Engineer: The target is an acyl carrier protein from Actinomycetes, possibly just one domain of it.

Its sequence is: MTFDAVFTGVLRRRLPLLGAGEDLPSDRTLADLGLDSLNAVELLFELEDALGVALPDDALRAENFQSADSLWRTVEAARSGSAADGAADNEADREDAA

The starting nanobody is: QVQLVESGGGLVQAGGSLRLSCAASGRTDSITNMGWFRQAPGKERDIVAAIRLSSGRRYYADSVKGRFTISRDNAKNTVYLQMNSLKPEDTAVYYCNARWREDPDSPLESSWGQGTQVTVSS

Here is the predicted structure of the unmutated complex.
Amino acid sequence: MTFDAVFTGVLRRRLPLLGAGEDLPSDRTLADLGLDSLNAVELLFELEDALGVALPDDALRAENFQSADSLWRTVEAARSGSAADGAADNEADREDAA
Amino acid sequence: QVQLVESGGGLVQAGGSLRLSCAASGRTDSITNMGWFRQAPGKERDIVAAIRLSSGRRYYADSVKGRFTISRDNAKNTVYLQMNSLKPEDTAVYYCNARWREDPDSPLESSWGQGTQVTVSS
């Protein structure tokens, strides 16, 4: 499976058990790669910032973290939906956080 | 540099409600997100809900979605957790968390509250 490079970069920073230079495996859960719930929350916020998306409020569902592919599908669905609903509004609000 | 004080825990019967509060002080303008975690005896500390302060975007753990609501009062730098339809499995120590950094180039840091006990009797 092939992932967006920005997505991959953000995700691997939150996977302490993934070896440097190792490709994201398709057959291990993100929990098996060291993702805990604190880092899962931070990961979602970082993905929103890096990819300019608004993830749904149920993005922390366990099935979304079964694999890198599962999480990527969640992001893709939000990118399709967010184009119509308010990416501009969310973008402006996020930029004020600093 | 960020201090958190929780309140609102207690004993409640199954099906009941509680409202937790977390007051932040110190460098509160440096906080990026706040959240609630919980830890039952013998278990890991686990996410309950989080809110990004700049956007108001909220996330919930699957086990509490539809029952718990995180909210905030920016004027007082307080976040709340409204817990409805409580179940015995919600019994835990609940911790407030704030993620913050001194400036954009500084490492992201966590501050934790002291914890407040929530006990749900069947």

Where is the site?

Analyst: Mainly on the target's helix from S37 to D49 and its loop from A54 to R61, where hydrophobic L38, V41, F45 and L60 lie among acidic E42, E48 and D49. Numbering is sequential along each chain, with no antibody scheme. All structures and binding outcomes here are computed predictions, not measurements.

Engineer: Does the binder replacement R52V confer improved recognition of the target?

Analyst: No, predicted recognition worsens. In CDR2, R52 lies against target F45 and forms a salt bridge with D49. Valine is short and uncharged, so it cannot supply that bridge, though the variant has no reliable pose to inspect.

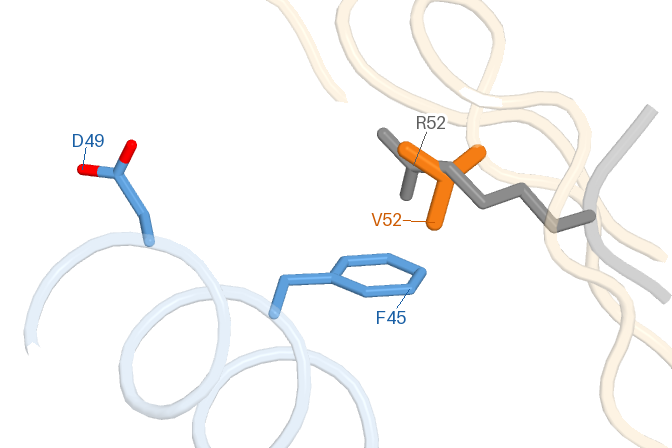
R52V near target F45 and D49, with the old side chain gray, the new one orange and target residues blue. Only one of the repeated predictions is pictured each time, with dashes for its possible hydrogen bonds; the text counts only contacts that most of the models share.

Engineer: Which direction does binding move with R57F and L108Y together?

Analyst: Downward, in the prediction. CDR2's R57 contacts target E48 and A54, pairing its charge with E48, while CDR3's L108 rests on target E42. With both made aromatic, the pose is uncertain, and neither can be blamed individually.

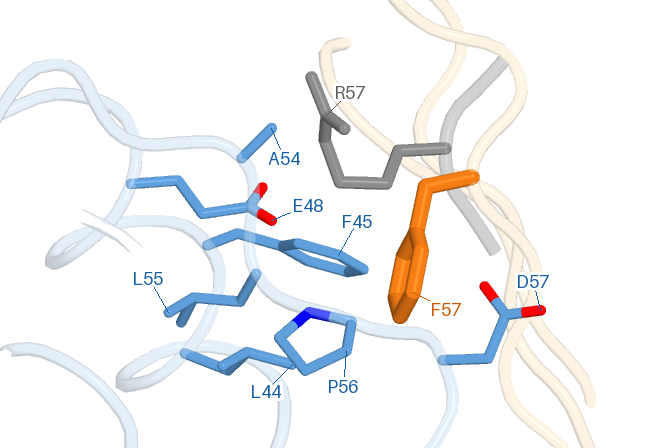
R57F with target residues including F45, E48 and A54.

Engineer: Is binding enhanced by R101L, in CDR3?

Analyst: Yes, predicted binding is enhanced, and this becomes the baseline. Neither side chain touches the target consistently, so the effect may be indirect. Elsewhere, binder R52 gains a salt bridge to target E42, and binder K65 one to target D57.

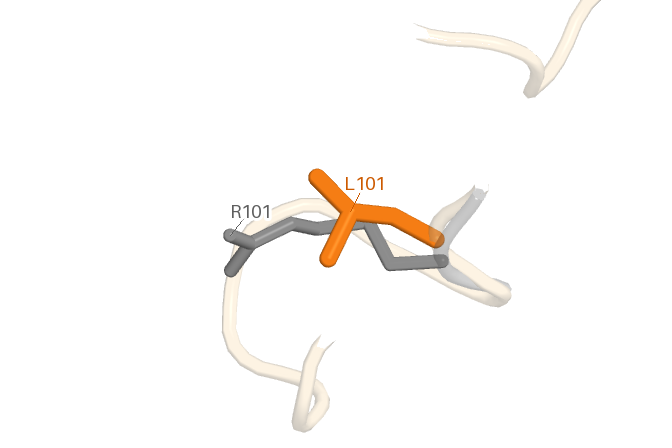
R101L, with the old binder laid onto the new pose and no target residue close enough to draw.

Engineer: Does adding Y59L improve recognition?

Analyst: Yes, modelled recognition improves, so the baseline now carries both leucines. This CDR2 tyrosine sits against target V41, F45 and L60; leucine keeps F45 and L60 and trades V41 for L44 and D57. A smaller, wholly nonpolar side chain plausibly fits this hydrophobic patch better.

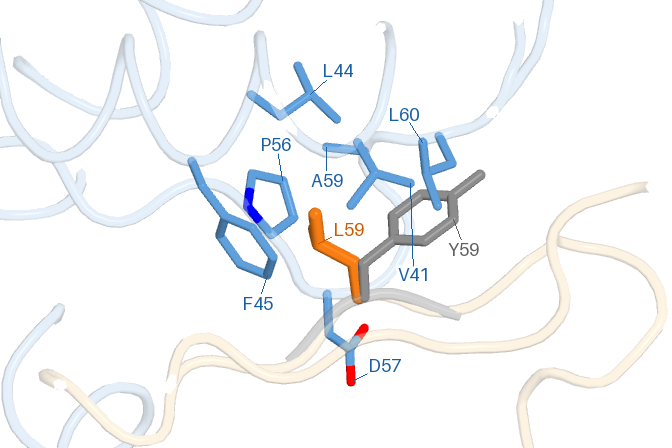
Y59L among target V41, L44, F45, D57 and L60, with the old binder laid onto the new pose.

Engineer: Which way does binding go with R57G plus L108I?

Analyst: It is predicted to fall. Glycine gives up the salt bridge to target E48 and only grazes F45, while isoleucine merely brushes target R14 and E42, where leucine had firm contact with E42. The pose shifts, and binder R52 loses its bridge to E42. Either replacement could be responsible.

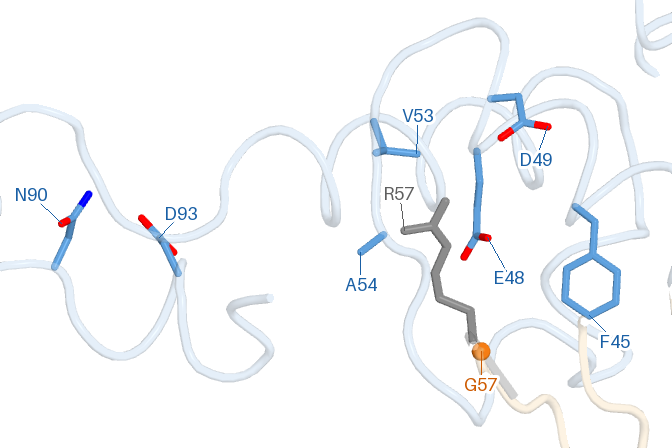
R57G with target residues including F45, E48 and A54.

Engineer: Is binding enhanced by G56H with R57P, both in CDR2?

Analyst: No, it is predicted to be greatly diminished. Position 56 makes no lasting contact either way. Proline still touches target E48 but cannot pair with its charge, and binder R52 again loses its bridge to target E42. Replacing a flexible glycine and adding a rigid proline may also strain the loop.

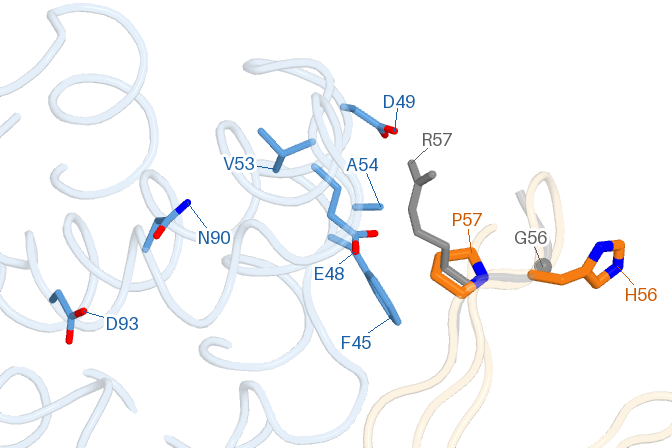
R57P and G56H with target residues including F45, E48 and A54.

Engineer: Do R99Q and P107I, in CDR3, improve recognition?

Analyst: Yes, predicted recognition improves, and both join the baseline. R99 contacts target L38 and hydrogen-bonds to N39, but sits near the like charge of R14. Glutamine removes that charge and only skims the surface. Isoleucine grazes target R14, where proline had no steady contact. The pose shifts, bringing binder L101 onto target E42 and letting the backbone of binder S106 hydrogen-bond to target R14. Relieved repulsion may help, but the credit belongs to the pair.

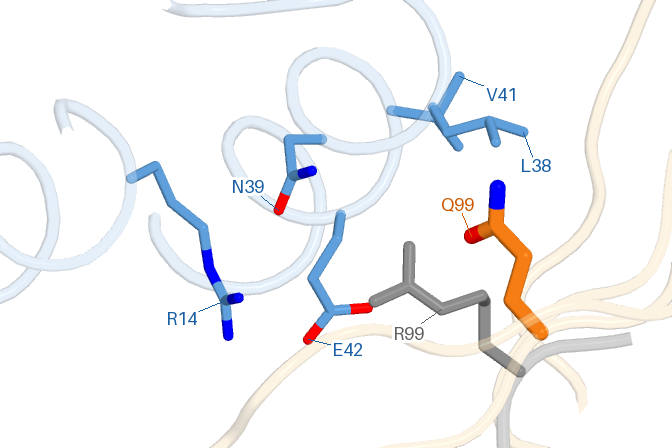
R99Q near target R14, L38, N39, V41 and E42.

Engineer: Where does L108G take binding?

Analyst: Downward, by prediction. In this baseline L108 covers target L38, N39 and E42. Glycine keeps none of that, and binder S106 loses its bond to target R14, suggesting that the leucine helps seat CDR3.

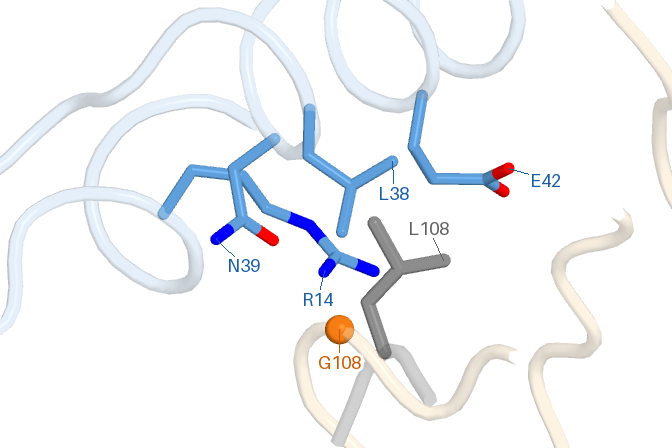
L108G near target R14, L38, N39 and E42.

Engineer: Is binding enhanced by R52N together with L59E?

Analyst: No, expected binding drops sharply, and no dependable pose emerges. Asparagine cannot reproduce R52's salt bridges to target E42 and D49, and glutamate puts a charge where leucine meets target L44, F45 and L60. Both look costly, but this variant cannot separate them.

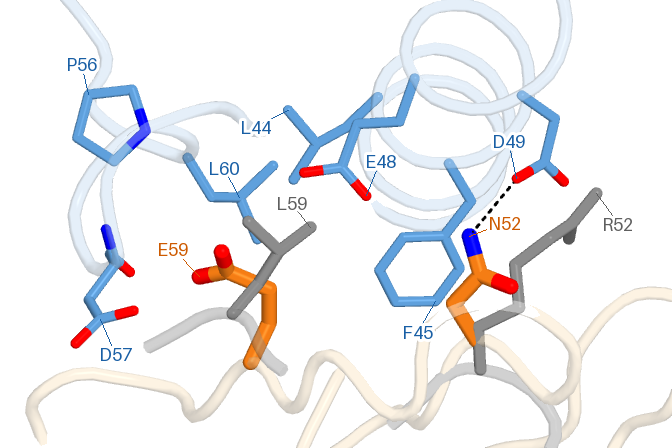
L59E and R52N with target residues including L44, F45, D49 and L60.

Engineer: Does L101G improve recognition?

Analyst: No, computed recognition worsens. Leucine's contact with target E42 disappears, and binder S106 and L108 lose contacts too, with target R14 and with L38 and N39 respectively. The leucine may support its neighbors in the loop.

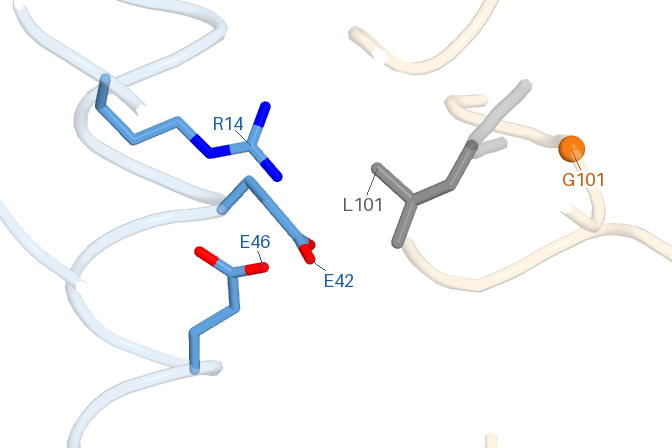
L101G near target R14, E42 and E46.

Engineer: Which direction does binding move with L101R, restoring the original residue?

Analyst: Downward, according to the prediction. Arginine forms salt bridges with target E42 and E46, but approaches positively charged R14, and the same S106 and L108 contacts vanish as with glycine. New salt bridges apparently do not make up for a less well seated loop.

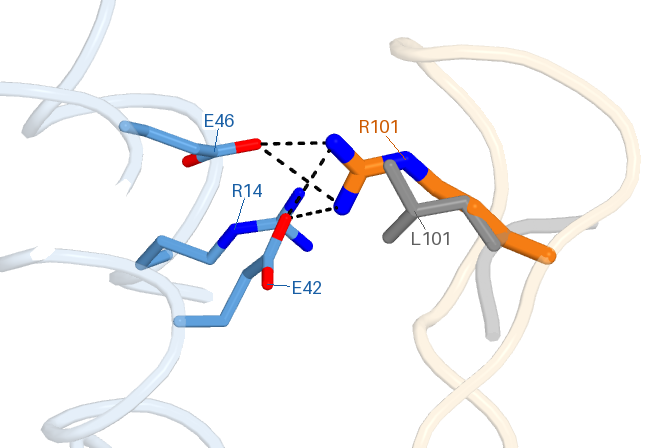
L101R near target R14, E42 and E46.

Engineer: Is binding enhanced by R52A?

Analyst: No, modelled binding is much diminished. Alanine still touches target F45, but the bridges to E42 and D49 are gone, and binder N33 and L101 also lose hold of target E42. Contact with F45 alone appears insufficient here.

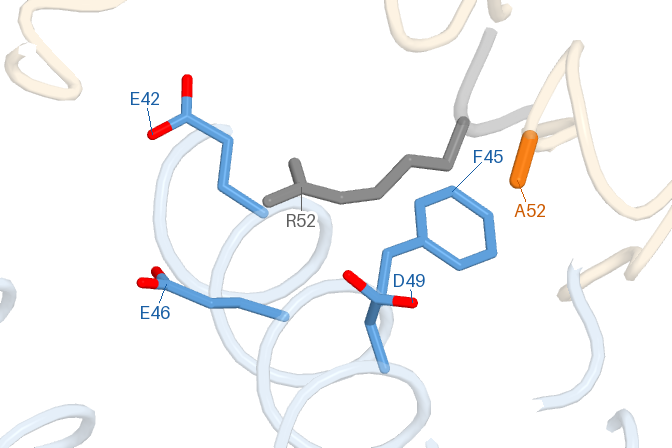
R52A near target E42, F45, E46 and D49.

Engineer: Does R52W improve recognition?

Analyst: No, predicted recognition is far worse, with no trustworthy pose. Tryptophan offers a broad surface for target F45 but no charge for E42 and D49. Alongside valine and alanine, it suggests that hydrophobicity at any of these sizes cannot stand in for arginine.

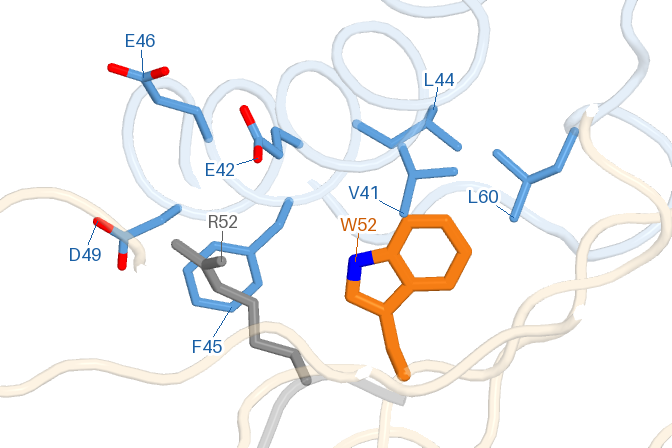
R52W with target residues including E42, F45 and D49.

Engineer: Which way does binding go with R52N plus R57F?

Analyst: Steeply down, in the prediction. Asparagine stays against target F45, and phenylalanine against E48 and A54, but both arginines' salt bridges are lost, along with R57's hydrogen bond to the backbone of target L55. The pose shifts. Since single replacements of R52 already hurt, R57F's share is unclear.

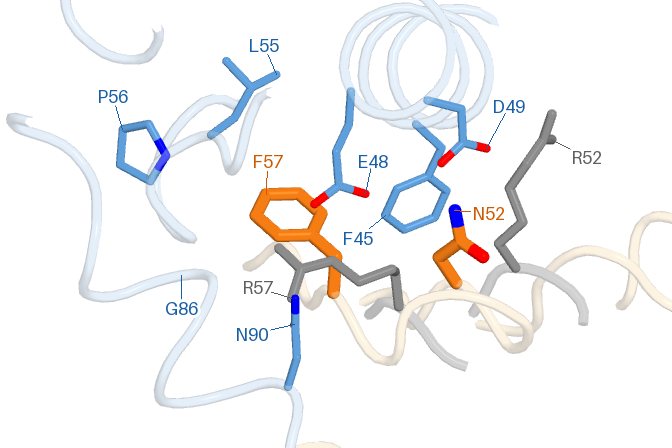
R57F and R52N with target residues including F45, E48, D49 and L55.

Engineer: Is binding enhanced by S106G?

Analyst: No, predicted binding is essentially unaltered, so the baseline keeps serine. The hydrogen bond to target R14 comes from this residue's backbone, which glycine supplies too.

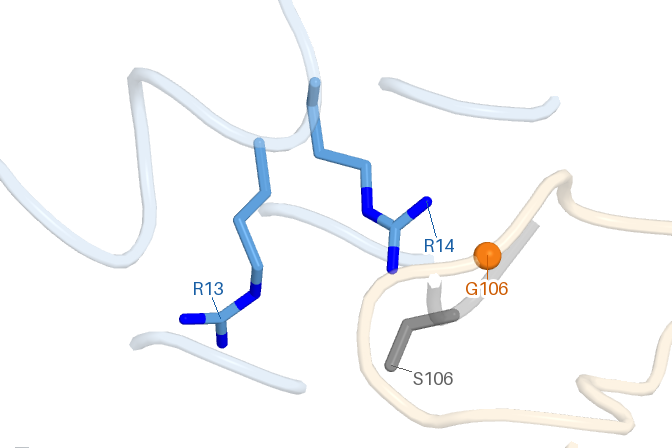
S106G near target R13 and R14.

Engineer: Does R58K, in CDR2, improve recognition?

Analyst: No, computed recognition is about the same, and arginine stays. It only brushes target F45, D57, N90 and R94. Lysine keeps the charge and finds a salt bridge with target D89, apparently too peripheral to matter.

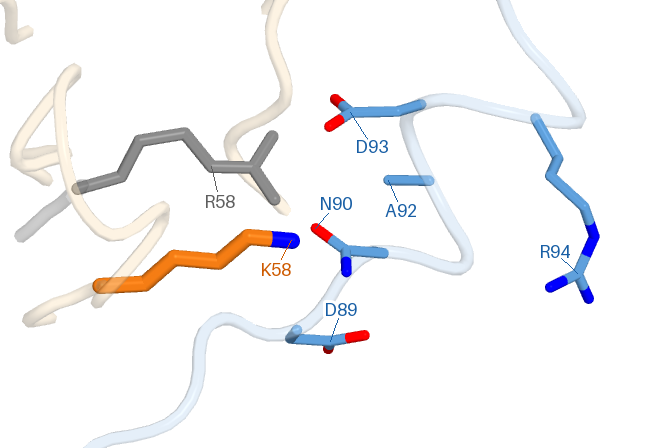
R58K with target residues including D89, N90 and R94.

Engineer: Which design is best overall?

Analyst: The one carrying Y59L, R99Q, R101L and P107I. It is predicted to bind far better than the start, with a confidently modelled interface.

Its sequence is: QVQLVESGGGLVQAGGSLRLSCAASGRTDSITNMGWFRQAPGKERDIVAAIRLSSGRRLYADSVKGRFTISRDNAKNTVYLQMNSLKPEDTAVYYCNAQWLEDPDSILESSWGQGTQVTVSS

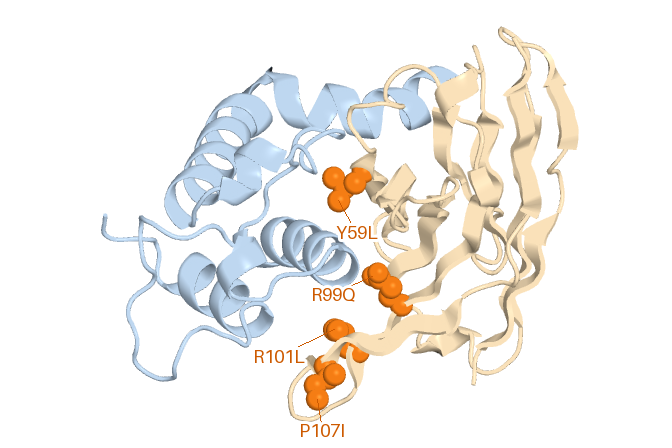
The whole final complex, with the target pale blue, the binder pale orange and side chains that differ from the start as orange spheres.

Engineer: So what does this target want from a binder?

Analyst: The predictions favor positive charge at its acidic helix and nonpolar side chains beside that. Binder R52 is the clearest case, bridging target E42 and D49 while lying on F45. Binder R57 pairs with target E48 and looks worth keeping, though it is never replaced alone. Leucine at binder position 59 suits the target's L44, F45 and L60 patch, and framework residues F37, I47, Y60 and K65 extend the interface over target L38, V41, D57 and D58.

In CDR3, the predictions favor leucines at 101 and 108 against the target helix, with Q99 and I107 as a pair. Binder positions 58 and 106 tolerate the modest replacements tried. Avoid losing the charge at 52, reducing 101 or 108 to glycine, or placing arginine at 101 near target R14, even when it offers extra salt bridges.